# Editing a minibinder against Immunity protein 53

The surface covered by this minibinder has two characters. One part is a helix near the target's N-terminus that offers mostly nonpolar side chains. Beside it lies a region of strands and loops with a tryptophan and several acidic residues. The target is Immunity protein 53 from Streptosporangiales, and the sequence used may represent one domain of it.

Target sequence: MAHDLRGPVIRQLAESGGPFHHWRGDDEDGGIWLFETVEGEGEHWAVRQIEIDPARVPHRYWWRHLEDRRGFLTDQAVEIWSLTQISAEAFEAVWRSQD

Starting binder, 89 residues: NNRSDFYQKLLKIFLKRLEKDLDDDDLIESLLELLIGMLEAVEEEEDFKIEEESRKKILEVIEKLAKSGNSKFEEIKEEFEKIKEKLSQ

Backbone model:
Amino acid sequence: MAHDLRGPVIRQLAESGGPFHHWRGDDEDGGIWLFETVEGEGEHWAVRQIEIDPARVPHRYWWRHLEDRRGFLTDQAVEIWSLTQISAEAFEAVWRSQD
Amino acid sequence: NNRSDFYQKLLKIFLKRLEKDLDDDDLIESLLELLIGMLEAVEEEEDFKIEEESRKKILEVIEKLAKSGNSKFEEIKEEFEKIKEKLSQ
């Protein structure tokens, strides 16, 4: 049986990692993407992710909820050069809106 | 494969952070868990591998931990000896 490493590793980055950075991207269809990242090996890796579809319904991904039928926490380096840096508070406001 | 690449990059992050602070007990435990899982994946998945450069770095960091006198490492050092043995295969 293959061991599922992804959850535990992302948890460890989220709990012992830092500093955290926050990013926003917009896609051509009106969707919005928000990321919380940790820098490593010259790249940024997502520990939390929010996808907002055009109907303004956020979908959250993190180590306790890596994927569902709508999406998944990216396992690729986040391409920050195409994103806008945002504050931790701006990210958190959207994140908590779904509590 | 993408999964193997992903975990090897995260492994490098853990190793680099630990080298900067050999007294990080939580990270020592996290490294052990990651290594156990990756070595299981190497045995179970045909195309999951740990690159030779990563293998060398793991051994180097384990040796630094052993020399550091860190009490958490000493508590779990038998598990790291098992890791070292598997990496030699």

At the start, the binder's first helix made most of the contacts, reaching from Leu5, Val9 and Leu13 on the target's helix across to its Glu41, Glu43 and Trp45. The binder's second helix touched the target's Ala2 and Gln12.

Every structure here is a model, and every effect on binding comes from a computed assessment of the interface rather than an experiment. Each trial applied one edit to the best design so far and was compared with that design.

## 1. Leu10 to Glu

Changing the binder's Leu10 to Glu weakened predicted binding. In the first helix, the leucine had rested against the target's Val9, whereas the variant could not be placed reliably on the target. A charged carboxylate is costly to bury beside a nonpolar side chain, which probably explains the loss. The starting design was kept.

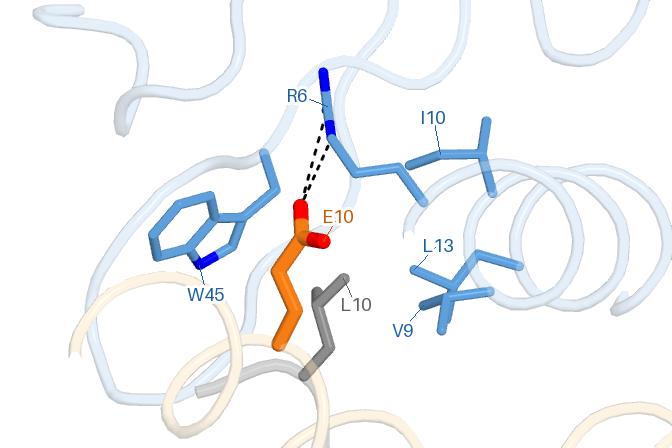
Leu10 to Glu near the target's Val9, Leu13 and Trp45, with the old side chain gray, the new one orange and target residues blue. Each close-up shows one of several predicted models, with close polar atoms joined by dashes; only those that persist from model to model count as bonds in the text.

## 2. Arg3 to Lys

With Lys in place of the binder's Arg3, predicted binding was about the same. The arginine, early in the first helix, had only grazed the target's Ala2 and His3. Keeping a positive charge at such a peripheral site plausibly changed little, although the variant's placement was uncertain. The edit was not adopted.

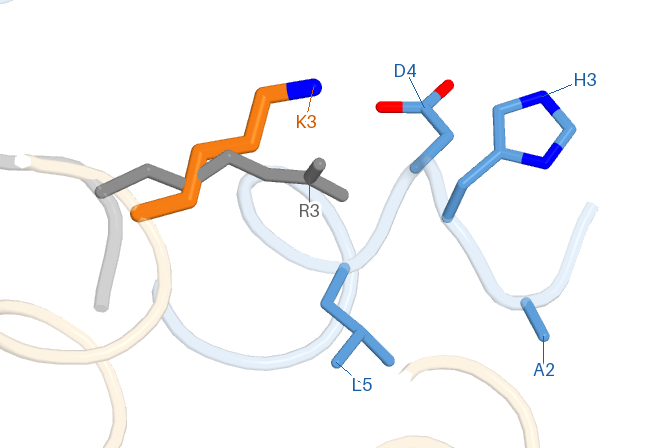
Arg3 to Lys, shown with the target's Ala2, His3, Asp4 and Leu5.

## 3. Arg17 to Gln

Replacing the binder's Arg17 with Gln was predicted to destabilize the complex. From the first helix, the arginine had hydrogen-bonded to the backbone of Gly18 in a target loop. Glutamine can also donate hydrogen bonds, but it is shorter and uncharged, so it may have been unable to fill that role. Its model gave no dependable contacts, and Arg17 stayed.

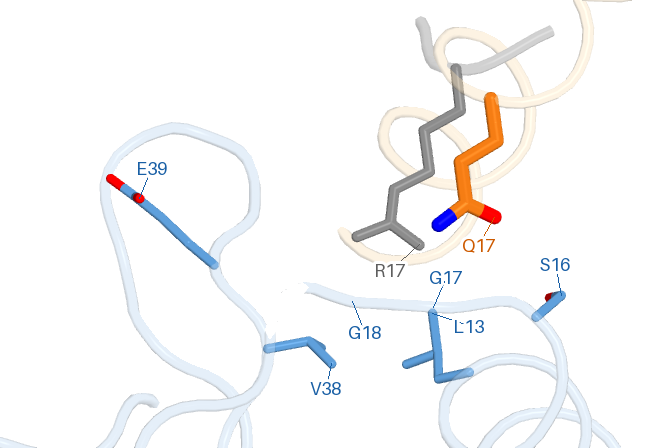
Arg17 to Gln beside the target's Leu13, Ser16 and Gly18.

## 4. Ala41 to Trp

Changing the binder's Ala41 to Trp strengthened predicted binding. The alanine, on the second helix, had made no consistent contact with the target. Tryptophan lay against the target's His3 and Leu5 and formed a hydrogen bond to His3, while the binder's Glu33 gained contact with the target's Pro8.

An indole offers both a broad nonpolar face and a hydrogen-bond donor, and it appears to have covered surface that alanine could not reach. This variant became the best design so far.

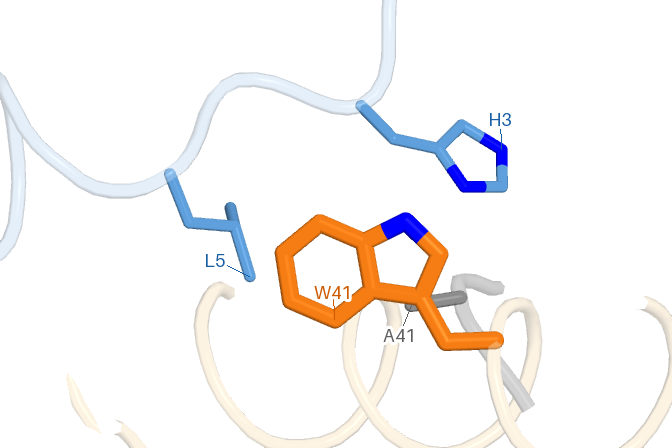
Ala41 to Trp next to the target's His3 and Leu5.

## 5. Ile13 to Val

Predicted binding was much weaker when the binder's Ile13 became Val. This first-helix isoleucine had sat against Gly40 in a target strand. Because glycine has no side chain, a partner must reach all the way to the backbone, and valine may have fallen short. The variant had no well-defined position on the target and was discarded.

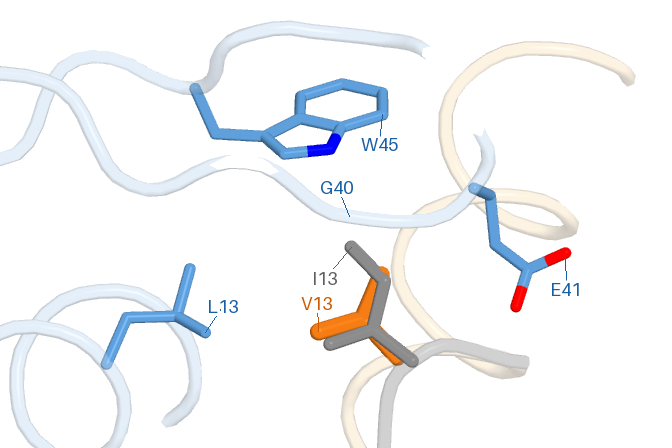
Ile13 to Val with the target's Leu13, Gly40, Glu41 and Trp45.

## 6. Arg17 to His

Putting His at the binder's Arg17 was predicted to destabilize the complex greatly. In the best design so far, the arginine hydrogen-bonded to the target's Ser16. Histidine is shorter, less flexible and usually neutral, so it may have shared glutamine's difficulty in reaching a partner. How the variant would sit remained unresolved, and arginine was retained.

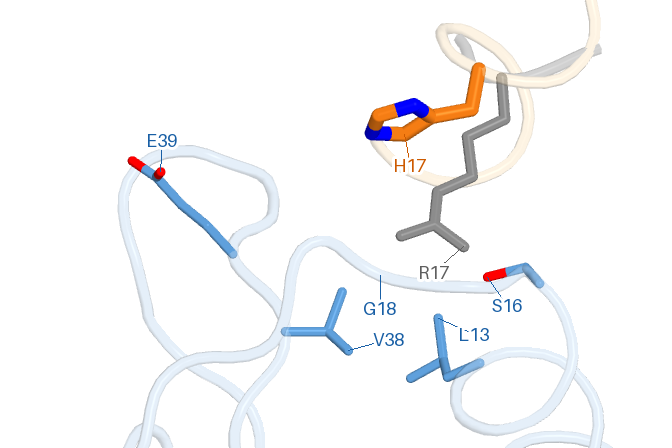
Arg17 to His, with the variant laid onto the earlier design's pose near the target's Ser16 and Gly18.

## 7. Tyr7 to Gln

The binder's Tyr7 was changed to Gln, and predicted binding fell sharply. This first-helix tyrosine had done two jobs, leaning on the target's Leu5 and hydrogen-bonding to the backbone of its Arg6. Glutamine retains a polar tip but lacks the ring, which probably supplied both nonpolar surface and the reach for that bond. No trustworthy arrangement emerged, and Tyr7 stayed.

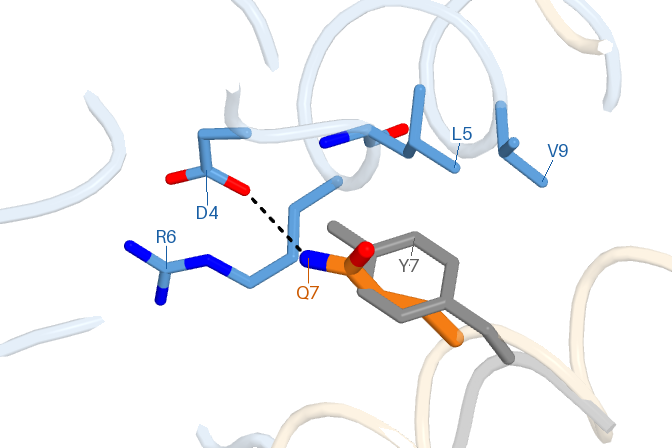
Tyr7 to Gln alongside the target's Leu5, Arg6 and Val9.

## 8. Asp26 to Ser

Changing the binder's Asp26 to Ser was predicted to stabilize the complex. Both side chains, on the second helix, only brushed the target's Gln12. Farther along that helix, the binder's Trp41 gained contact with the target's Ala2.

The local contacts do not explain the gain. Removing a negative charge facing an acidic target may have helped, or the helix may have settled differently. Ser26 joined Trp41 in the best design so far.

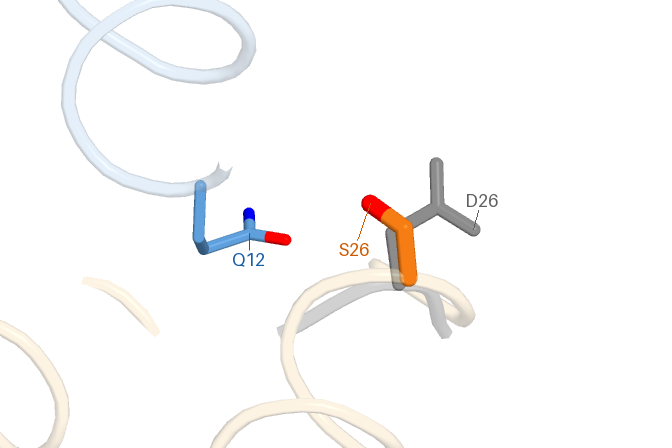
Asp26 to Ser near the target's Gln12.

## 9. Lys16 to Phe

Substituting Phe for the binder's Lys16 made predicted binding far weaker. The lysine, in the first helix, had formed a salt bridge with Glu41 in a target loop. A phenyl ring offers neither charge nor hydrogen bonds to a carboxylate, so losing that pairing is a likely cause. The variant could not be docked with any certainty and was dropped.

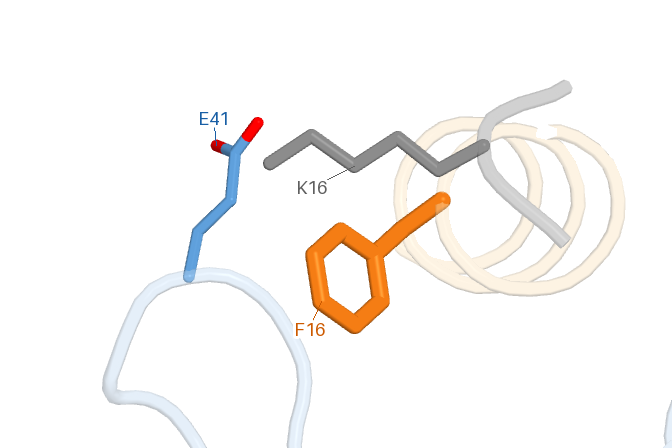
Lys16 to Phe opposite the target's Glu41.

## 10. Phe6 to Leu

Exchanging the binder's Phe6 for Leu was predicted to destabilize the complex severely. From the first helix, the phenylalanine had pressed against the target's Trp45 and Asp75. Leucine is also hydrophobic, but smaller and not flat, which suggests that ring shape mattered beside the tryptophan. The modelling left the variant's position in doubt, and Phe6 was kept.

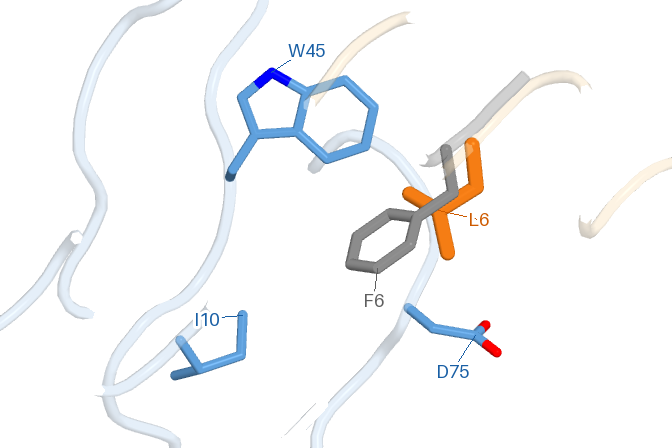
Phe6 to Leu among the target's Ile10, Trp45 and Asp75.

## 11. Arg17 to Leu

With the binder's Arg17 changed to Leu, predicted binding was much weaker. A leucine side chain cannot reproduce arginine's hydrogen bond to the target's Ser16, and the variant found no convincing fit. Since Gln and His had also lost ground, polarity alone seemed insufficient here, and arginine's length or charge probably mattered too. The edit was rejected.

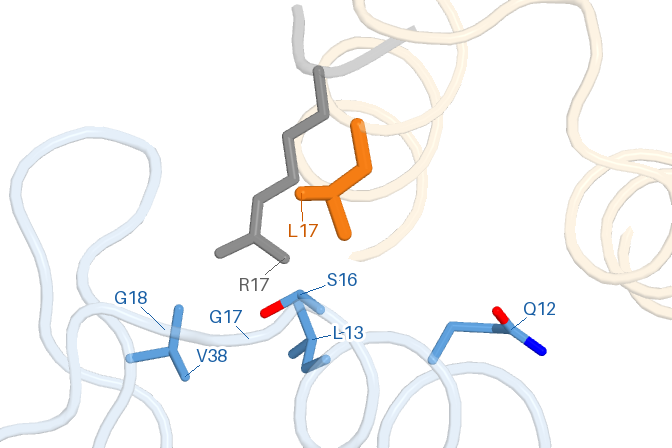
Arg17 to Leu near the target's Leu13, Ser16 and Gly18.

## 12. Glu33 to Pro

Predicted binding grew stronger when the binder's Glu33 became Pro. The glutamate, on the second helix, had lain against the target's Leu5 and Pro8, whereas proline made only glancing contact with Leu5. Elsewhere, the binder's Phe6 gained contact with the target's Val9 and Ile10, and the binder's Asp5 came close to the like-charged Glu43 of the target.

Proline often disrupts helices, and its own contacts do not account for this result. It may have helped by removing a charge from a nonpolar patch or by shifting how the helices sat. Pro33 was carried forward with Ser26 and Trp41.

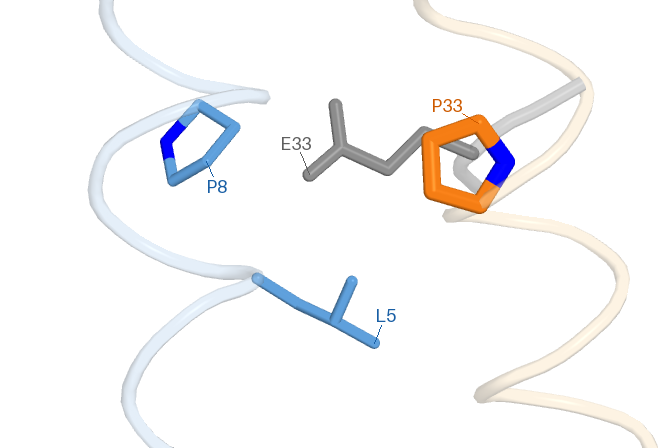
Glu33 to Pro beside the target's Leu5 and Pro8.

## 13. Lys16 to Phe

The binder's Lys16 was again changed to Phe, now in the design carrying Pro33, and predicted binding dropped steeply. The lysine had still been paired with the target's Glu41, and the variant once more lacked a reliable placement. The same result in two backgrounds supported a role for the salt bridge. Lys16 remained.

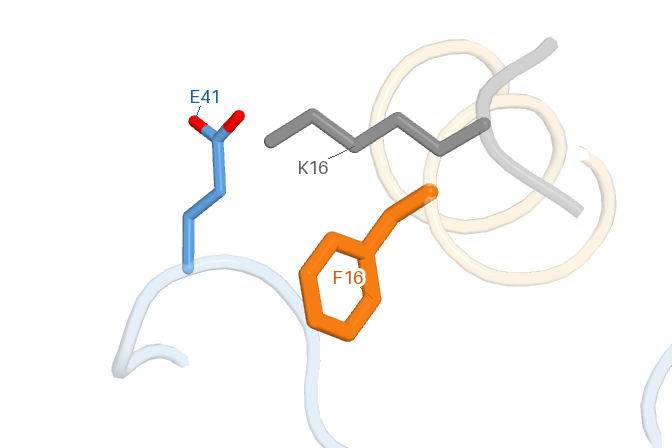
Lys16 to Phe, drawn with the target's Glu41.

## 14. Lys16 to Arg

Changing the binder's Lys16 to Arg weakened predicted binding. Arginine kept the salt bridge to the target's Glu41, but the binder's Phe6 and Leu34 both lost contact with the target's Val9. The binder's Asp5 also moved away from the target's Glu43.

Retaining the charge probably explains why arginine cost less than phenylalanine, while its bulkier tip may have nudged the binder out of its close fit. Lysine was kept.

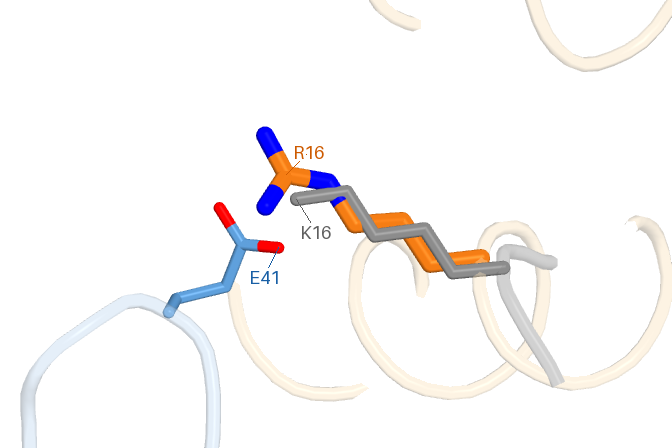
Lys16 to Arg facing the target's Glu41.

## 15. Ile13 to Leu

Swapping the binder's Ile13 for Leu was predicted to destabilize the complex substantially. The isoleucine had still rested on the target's Gly40, but the variant's contacts could not be established. Leucine has the same size and branches at a different carbon, so together with valine it suggested a need for both length and shape. The edit was set aside.

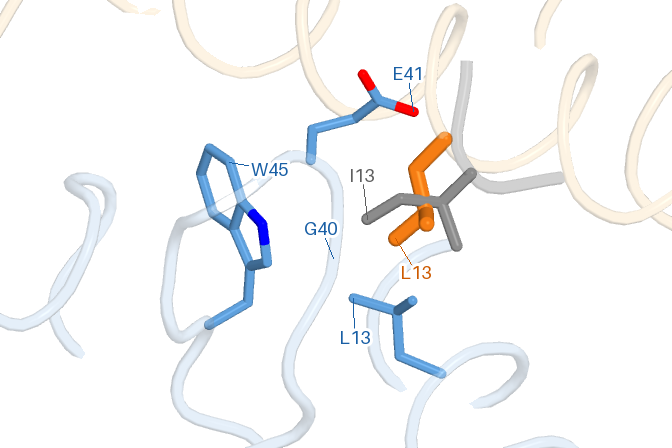
Ile13 to Leu near the target's Gly40, Glu41 and Trp45.

## 16. Ile13 to Asn

Predicted binding was far weaker with Asn in place of the binder's Ile13. Asparagine put a short, polar side chain where isoleucine had met the target's Gly40, and no stable placement could be assigned. Like valine and leucine, it presumably missed isoleucine's fit, perhaps with the added cost of burying an amide. Ile13 stayed.

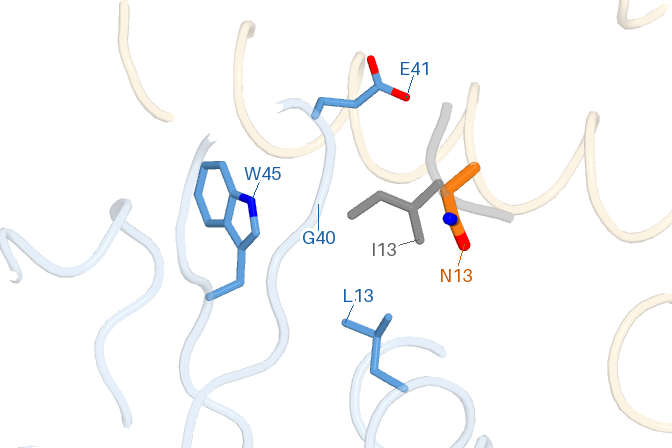
Ile13 to Asn with the target's Leu13, Gly40 and Trp45.

## 17. Lys12 to Ala

Trimming the binder's Lys12 to Ala left predicted binding essentially unchanged. Both residues touched the target's Glu41 from the first helix. Unlike Lys16, this lysine had formed no salt bridge, which may be why it was dispensable.

The binder's Phe6 lost contact with the target's Val9 and Ile10, while the binder's Asp5 drew away from the target's Glu43. These shifts may have offset each other or simply mattered little. The edit was not carried forward.

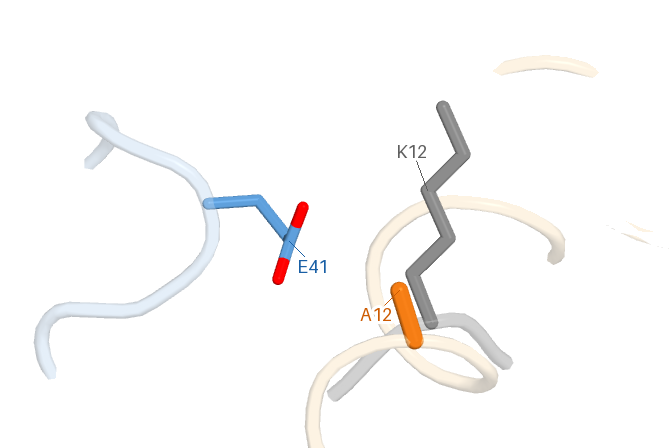
Lys12 to Ala beside the target's Glu41.

## 18. Phe14 to Tyr

Changing the binder's Phe14 to Tyr greatly weakened predicted binding. The first-helix phenylalanine had nestled against the target's Val9, Gln12 and Leu13. Tyrosine adds only a hydroxyl, but in a snug, largely nonpolar site that group could clash or be buried without a partner. The variant's binding mode was unclear, and Phe14 was retained.

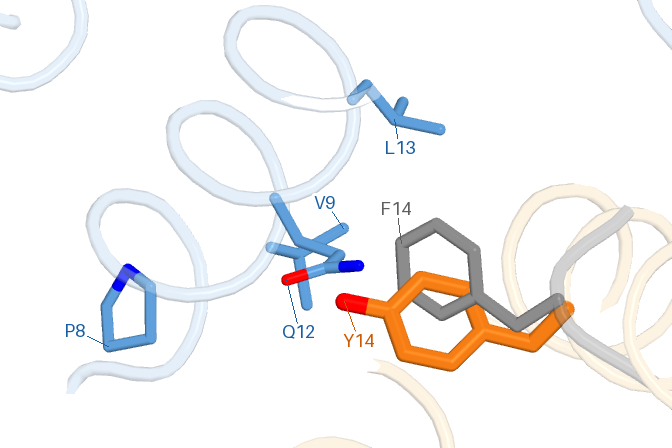
Phe14 to Tyr against the target's Pro8, Val9, Gln12 and Leu13.

## The final design and what this target wants

The best design overall came from trial 12 and carried Asp26 to Ser, Glu33 to Pro and Ala41 to Trp. Its predicted binding was far stronger than that of the starting design, and its interface was modelled with confidence.

Final binder: NNRSDFYQKLLKIFLKRLEKDLDDDSLIESLLPLLIGMLEWVEEEEDFKIEEESRKKILEVIEKLAKSGNSKFEEIKEEFEKIKEKLSQ

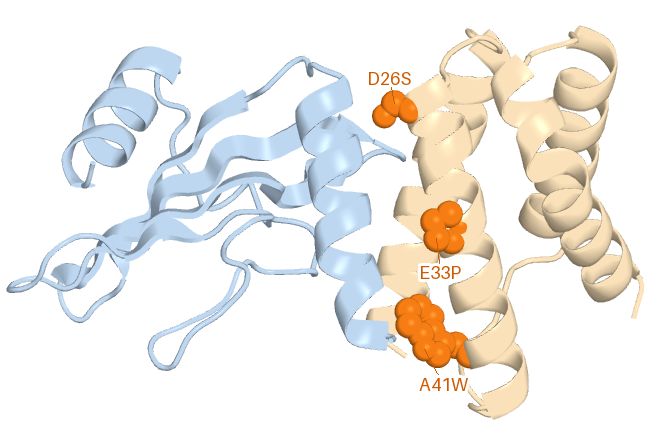
The whole final complex, with the target pale blue, the binder pale orange and side chains that differ from the start as orange spheres.

The predictions favored preserving the binder's first helix, which carried most of the interface. They called for aromatic rings at Phe6 against the target's Trp45, Tyr7 against its Leu5 and Arg6 backbone, and Phe14 against its Val9, Gln12 and Leu13. The binder's Leu10 suited a nonpolar site, and its Ile13 fitted over the target's Gly40 better than any replacement tried. Long basic side chains were favored at Lys16, paired with the target's Glu41, and Arg17, bonded to its Ser16. The binder's Lys9 also formed a salt bridge with the target's Glu43 but was never tested, while Arg3 and Lys12 each tolerated a change.

All the predicted gains came on the binder's second helix. A large aromatic residue was favored at position 41, over the target's Leu5. Small, uncharged residues outdid acidic ones at position 26, where serine hydrogen-bonded to the target's Gln12 in the final model, and at position 33, though the reasons remained uncertain.

The predictions argued against placing charge in the nonpolar contact, giving up the salt bridge at binder position 16 or shortening Arg17. They also warned against assuming that similar residues are interchangeable: Ile to Val or Leu, Phe to Tyr and Lys to Arg each weakened predicted binding at this interface.